# A helical minibinder against a VapC family toxin

A tyrosine sits on one strand of the target, offering both an aromatic face to lean on and a hydroxyl for hydrogen bonding. Around it lie a phenylalanine, a valine, several loops and the chain's first methionine. The protein is a type II toxin-antitoxin system VapC family toxin from Acidobacteriota, possibly just one domain of it.

Target: MSVFVTDTHPALWFFGGKHGDLSPKALSAFQAAEAGNGFIYVPAVVLWEAAILERKGKIKLHGGFSRWAETLLKNSGFGIAPLEPAVIALAVGYNFNDDPFDKAIVATAAELSLPLITKDAAITGSNLIDICW

Starting binder, 63 residues: MTRKEVKILLAVAKTSLQKAQGNIDILLAMGDGDDEEKWQEYLQDVSNFVKKAQKVLNEIKSN

Here is the predicted structure of the unmutated complex.
């Protein structure tokens, strides 16, 4: 099976039914994980960013953040990647932008040696990890 | 299959077993009450996470 790490917006688009915002490759990765034929790690900071966006009124999460996260994680194709000291140590050394959440997400993928599902140009241009888009 | 690929799949199996353990901990902490629907959901989720871990380990063994 294929294993990936997801960025925030691809996860929001998939679980929000906005499949047209995903590349064919990203959509295939999410659909395979959901069907039990793949796996996607959700970085803990991705969940935190989703909660912040909902609290700011920028997005609507089905049933609110807690119910949305619970429903996502009940599926055996997804799991949380924790924010451990090794990930933090790697993230603070990055210079590709000024966003600590982006740095933690990239560091999560790098520490796991897994490709990141993202369309972000700064992350892609950093060449720090393989990209799925 | 390379050792790197095996380790990735072992990490996935480990993650799934940890999710099963978390649900078991919740079930063991639940008292008698009116949460019968949640009780059945957690039991089903334990089964699903253990099955996921087994599927992953079977893929390792078959390669």
């Amino acid at each position: 099976m294929s294993v990936f790490v997801t960025d925030t917006h691809p996860a929001l688009w998939f679980f929000g039914g906005k499949h047209g915002d995903l590349s064919p490759k990203a959509l295939s990765a999410f659909q395979a994980a959901e069907a039990g034929n793949g796996f996607i790690y959700v970085p803990a900071v991705v969940l935190w960013e989703a909660a912040i966006l909902e609290r700011k009124g920028k997005i609507k999460l089905h049933g609110g953040f807690s119910r949305w996260a619970e429903t996502l994680l009940k599926n055996s194709g997804f799991g949380i990647a924790p924010l451990e000291p090794a990930v933090i140590a790697l993230a603070v050394g990055y210079n590709f932008n000024d966003d600590p959440f982006d740095k933690a997400i990239v560091a999560t993928a790098a520490e796991l040696s897994l490709p990141l599902i993202t369309k972000d140009a700064a992350i892609t241009g950093s060449n720090l990890i393989d990209i799925c888009w | 299959m390379t050792r790197k690929e095996v380790k990735i799949l072992l990490a996935v199996a480990k993650t799934s077993l940890q999710k099963a353990q978390g649900n078991i901990d919740i079930l063991l902490a639940m008292g008698d009450g009116d949460d019968e629907e949640k009780w059945q959901e957690y039991l089903q989720d334990v089964s699903n996470f253990v099955k996921k871990a087994q599927k992953v380990l079977n893929e390792i063994k078959s390669n």

All structures and outcomes here are computed predictions, unverified by experiment. Each trial makes one mutation in the incumbent, the best design so far, and is judged against it.

## The first helix and the target's strands

In the model, glutamine in place of Leu9 renders the binder less sticky toward the target. Leucine only grazes the target's Met1 and Val3, while glutamine hydrogen-bonds to the Met1 backbone. That bond may not repay the loss of a hydrophobic, helix-friendly side chain.

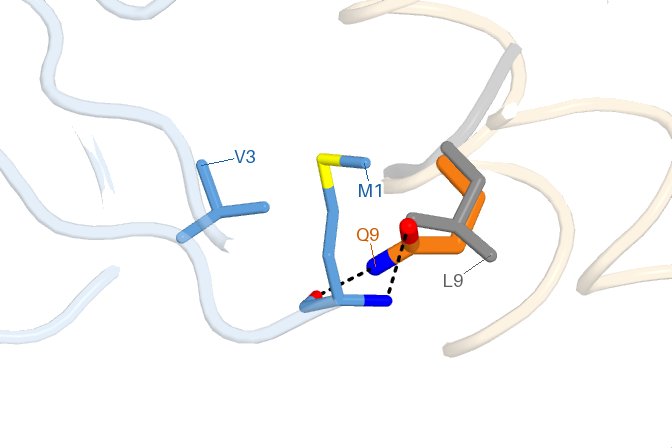
Glutamine in place of Leu9 near the target's Met1 and Val3, with the old side chain gray, the new one orange and target residues blue. Dashes in these pictures mark polar contacts in a single prediction; the description keeps to bonds found in a majority of the models.

Tryptophan in place of Thr15 is thought to leave the binder far less able to bind. Threonine rests against the target's Phe39 and Tyr41 and hydrogen-bonds to the tyrosine. With tryptophan the model cannot settle on a placement, which suggests the ring is too bulky here.

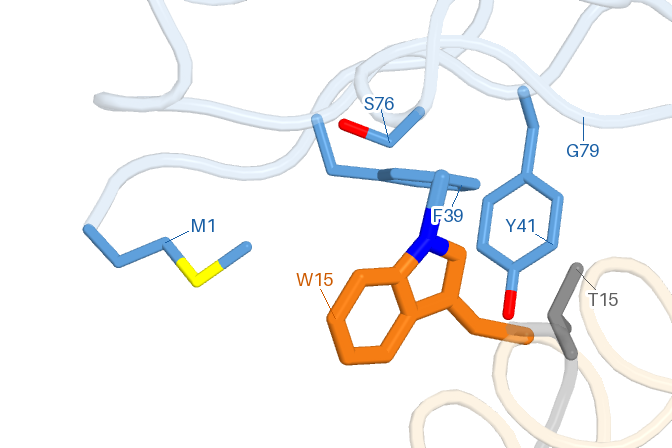
Tryptophan in place of Thr15, with the target's Phe39, Tyr41 and Gly79.

A quick pass on glycine in place of Thr15: it seems, by prediction, to hurt binding badly. Again no reliable complex emerges. Glycine has no side chain to reproduce threonine's packing or hydrogen bond, and it tends to loosen helices.

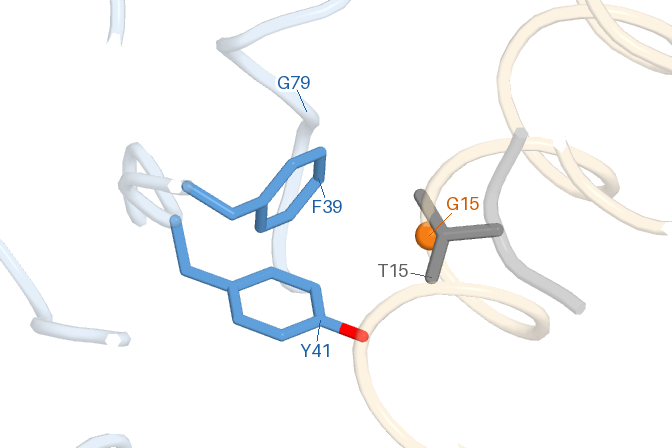
Glycine in place of Thr15, beside the target's Phe39, Tyr41 and Gly79.

## The second helix and the stretch around the target's Lys74

Consider asparagine in place of Phe49. It sharply reduces predicted binding. The phenyl ring lies against the target's Lys74 and Ser76, whereas the asparagine variant has no dependable docking position. Lost packing is a possible cause, though one substitution cannot establish it.

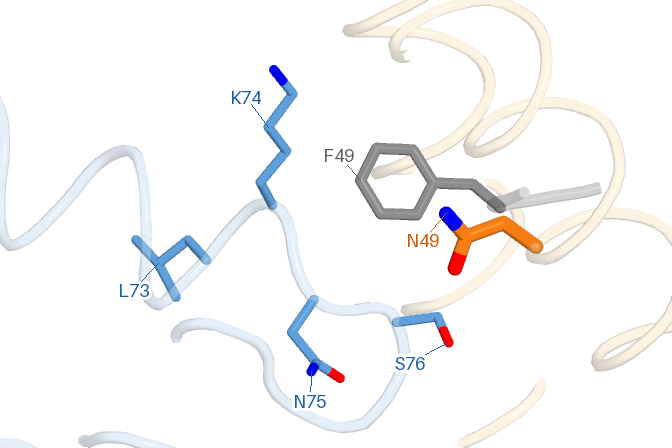
Asparagine in place of Phe49, facing the target's Lys74 and Ser76.

As modelled, arginine in place of Lys52 makes the binder much less sticky. Lysine touches the target's Met1 and Ser76 and donates a hydrogen bond to the Gly38 backbone. Arginine keeps the charge, yet its complex is uncertain; perhaps its longer reach and broad polar tip fit poorly between these loops.

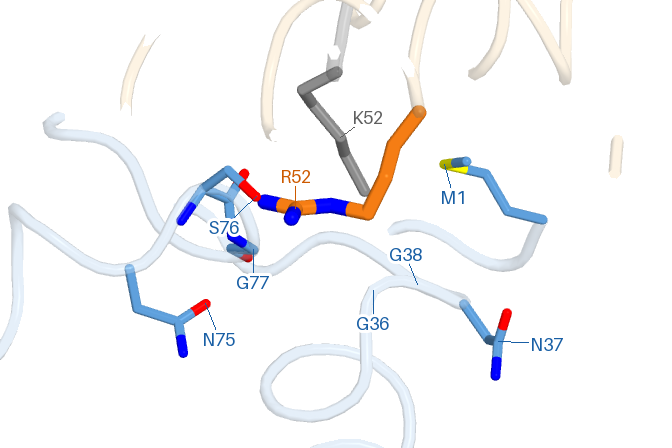
Arginine in place of Lys52, laid onto the earlier design's pose near the target's Met1, Gly38 and Ser76.

The variant with histidine in place of Glu41 is expected to be less able to bind. The binder's glutamate forms a salt bridge with the target's Lys74, while histidine, mostly uncharged, holds no lasting contact. The missing charge pair is the likely cost, and the starting design remains the incumbent.

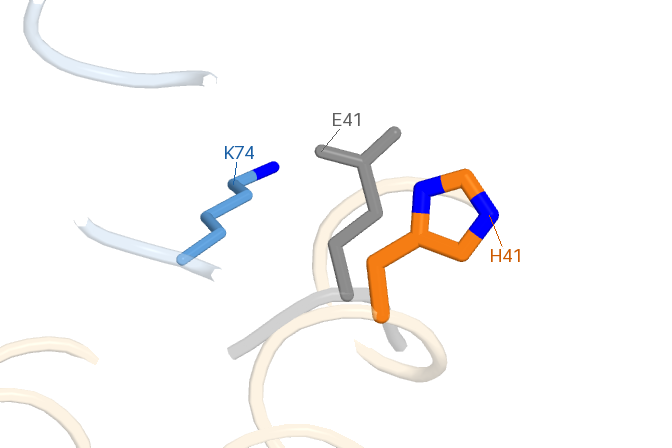
Histidine in place of Glu41, opposite the target's Lys74.

## The first helix near the target's Tyr41 and Val3

Leucine in place of Ala11 appears to help predicted binding. Alanine's backbone already hydrogen-bonds to the target's Tyr41. Leucine keeps that bond and also lays its side chain against the tyrosine, plausibly covering ring surface that a methyl group cannot reach. This variant becomes the incumbent.

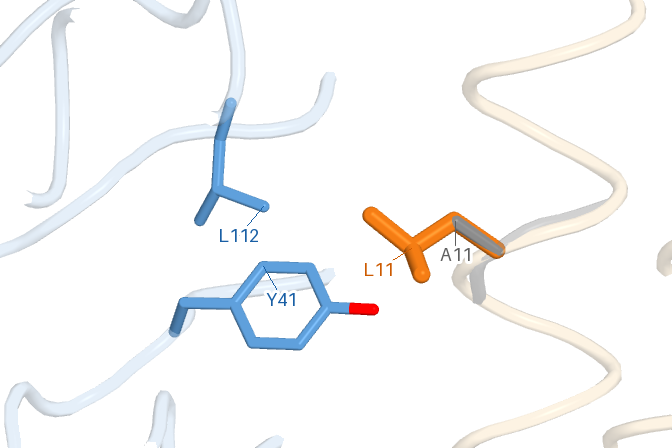
Leucine in place of Ala11, with the target's Tyr41 and Leu112.

Take phenylalanine in place of Ile8. It hurts computed binding severely. Isoleucine nestles against the target's Val3 and Leu114, but the phenylalanine variant cannot be placed with confidence. Both residues are hydrophobic, so the trouble is probably shape, with a rigid ring crowding a spot that suits a branched chain.

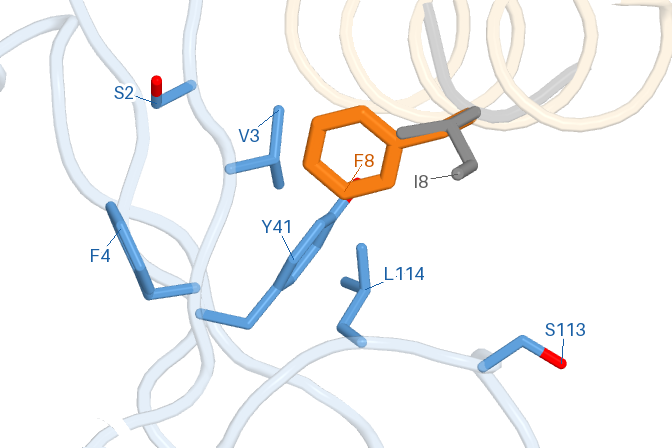
Phenylalanine in place of Ile8, laid onto the earlier design's pose by the target's Val3 and Leu114.

## The second helix, from the target's Ser76 to its Met1

In the model, aspartate in place of Phe49 leaves the binder about as sticky as before, and the incumbent stays. The ring's packing on the target's Lys74 and Ser76 shrinks to a brush with Ser76, and the binder's Asp45 loses a salt bridge to Lys74. The contacts do not explain why aspartate is tolerated when the similarly sized asparagine was not, although that trial preceded Leu11. The ring is apparently not indispensable.

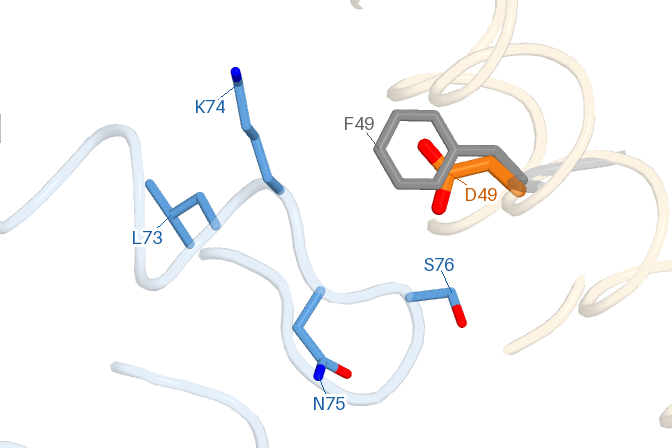
Aspartate in place of Phe49, near the target's Lys74 and Ser76.

Arginine in place of Val56 is predicted to leave the binder far less able to bind. Either residue packs against the target's Met1, but the neighbours suffer. The binder's Lys52 loses its Met1 contact and its bond to the Gly38 backbone, and Lys55 loses its bond to the target's Asn37. The long, charged side chain seems to unsettle this end of the helix, and a new contact between Leu11 and the target's Leu112 does not compensate.

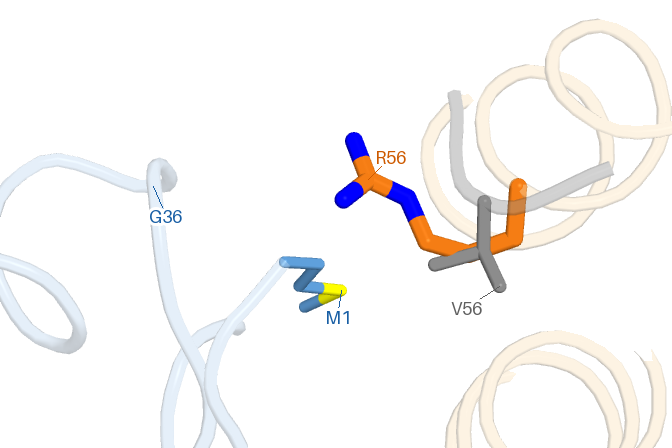
Arginine in place of Val56, with the target's Met1 and Gly36.

A brief look at arginine in place of Glu59: it seems to hurt modelled binding. Glutamate touches the target's Met1 and hydrogen-bonds to its backbone; arginine only touches it. The binder's Lys52 also slips off Met1, although Lys38 gains a salt bridge with the target's Glu70. An acid probably suits this spot because the start of a chain offers a hydrogen-bond donor and can carry positive charge.

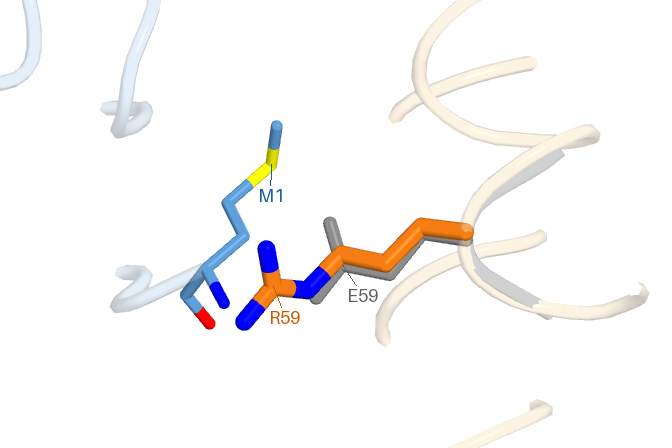
Arginine in place of Glu59, next to the target's Met1.

## Along the first helix

Consider tryptophan in place of Thr15 again, now with Leu11 present. Predicted binding falls steeply here too. The ring meets the target's Phe39, Gly79 and Ile80 and hydrogen-bonds to the Phe78 backbone, and the binder's Lys4 gains a bond to the target's Ser113. However, positions 11 and 15 both lose all contact with Tyr41, and the binder's Lys19 loses its bond to the target's Leu73 backbone. Tryptophan appears to win its contacts by displacing more valuable ones.

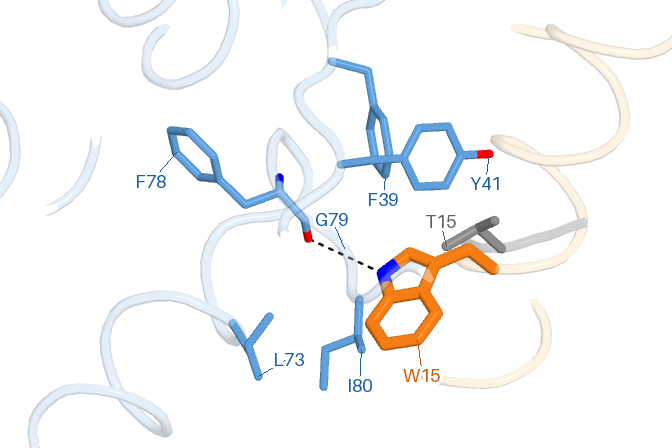
Tryptophan in place of Thr15, among the target's Phe39, Tyr41, Phe78, Gly79 and Ile80.

By the model's account, isoleucine in place of Thr15 renders the binder less sticky. Branched like threonine, it still packs on the target's Phe39 and Tyr41, but it has no hydroxyl to bond with the tyrosine. The binder's Leu11 also loses both of its Tyr41 contacts. Together, the substitutions here suggest that threonine's compact shape and its hydroxyl both matter.

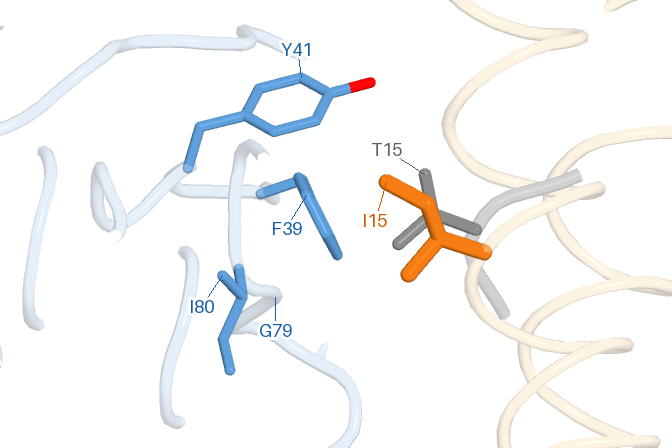
Isoleucine in place of Thr15, against the target's Phe39 and Tyr41.

The variant with phenylalanine in place of Leu11 is thought to be less able to bind. It retains the backbone bond and packing with the target's Tyr41 and additionally reaches Leu112, so the contacts alone do not account for the decline. Leucine may simply be the best size, between alanine and phenylalanine.

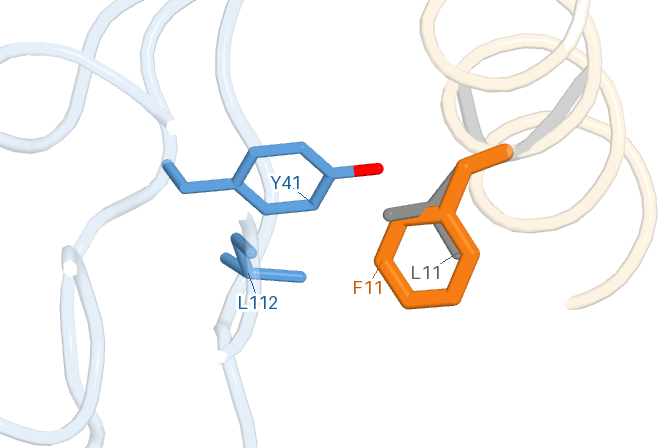
Phenylalanine in place of Leu11, with the target's Tyr41 and Leu112.

Glutamate in place of Gln21 appears to improve predicted binding. Neither residue keeps a steady contact with the target, and the binder's Asp45 even loses its salt bridge to the target's Lys74. The gain has no visible explanation at the interface, though an effect on helix stability or overall charge is conceivable. The new incumbent carries Leu11 and Glu21.

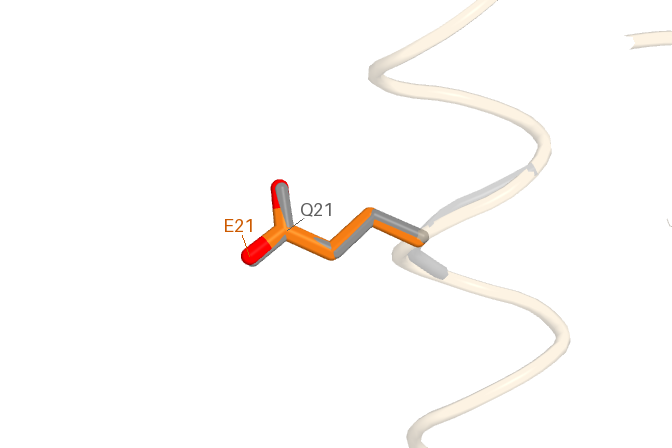
Glutamate in place of Gln21, with no target residue close enough to be drawn.

## The second helix and the loop at the target's Gly36

Take phenylalanine in place of Lys52. It helps predicted binding. Lysine's hydrogen bond to the target's Gly38 backbone disappears, but the ring keeps the contacts with Met1 and Ser76 and adds Gly36 and Phe39. Given the arginine result, this recess seems to reward a flat, nonpolar side chain more than a positive charge. The mutation is carried forward.

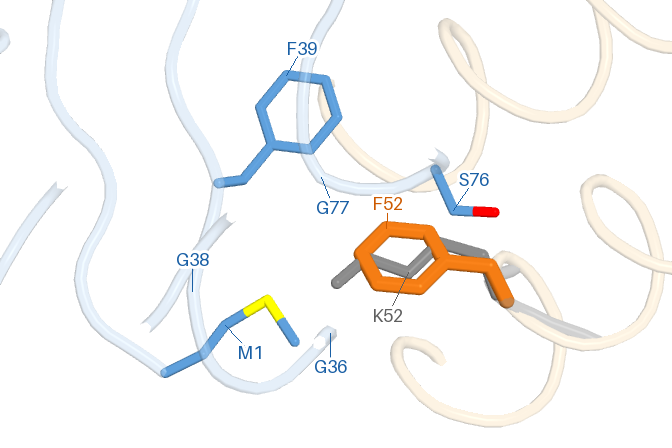
Phenylalanine in place of Lys52, among the target's Met1, Gly36, Phe39 and Ser76.

## What the target wants from a binder

The best design overall combines Leu11, Glu21 and Phe52. It is predicted to bind far better than the starting design, with a confidently modelled interface.

Final binder: MTRKEVKILLLVAKTSLQKAEGNIDILLAMGDGDDEEKWQEYLQDVSNFVKFAQKVLNEIKSN

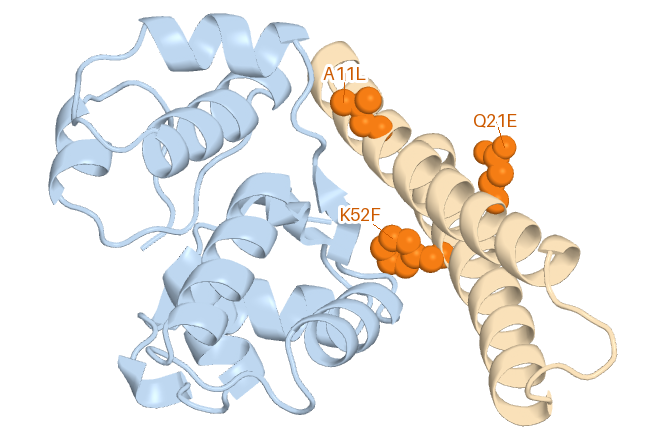
The whole final complex, with the target pale blue, the binder pale orange and the side chains that differ from the start as orange spheres.

On the first helix, the predictions favor modestly sized side chains against the target's strands: Ile8 on Val3 and Leu114, Val12 on Val3 and Phe39, and above all Thr15, packing on Phe39 and Tyr41 and hydrogen-bonding to the tyrosine. Leucine is preferred at 11, although only its backbone bond to Tyr41 persists in the final model. Leucine also beats glutamine at 9, and glutamate beats glutamine at 21. Lys19, never varied, bonds to the target's backbone at Leu73, Asn75 and Phe78.

On the second helix, they favor an aromatic ring at 52, compact valine at 56 beside the target's Met1, and glutamates at 41 and 59 to meet the target's Lys74 and Met1 backbone. Lys55, also untested, bonds to the target's Gly36 and Asn37. Position 49 accepts phenylalanine or aspartate, but asparagine fares poorly.

The predictions argue against aromatic bulk at binder positions 8, 11 and 15, against giving up the hydroxyl at 15 or the acid at 41, and against arginine at 52, 56 or 59. An added contact is no guarantee of better predicted binding, especially when it disturbs the hold on the target's Tyr41 or the loops near Met1.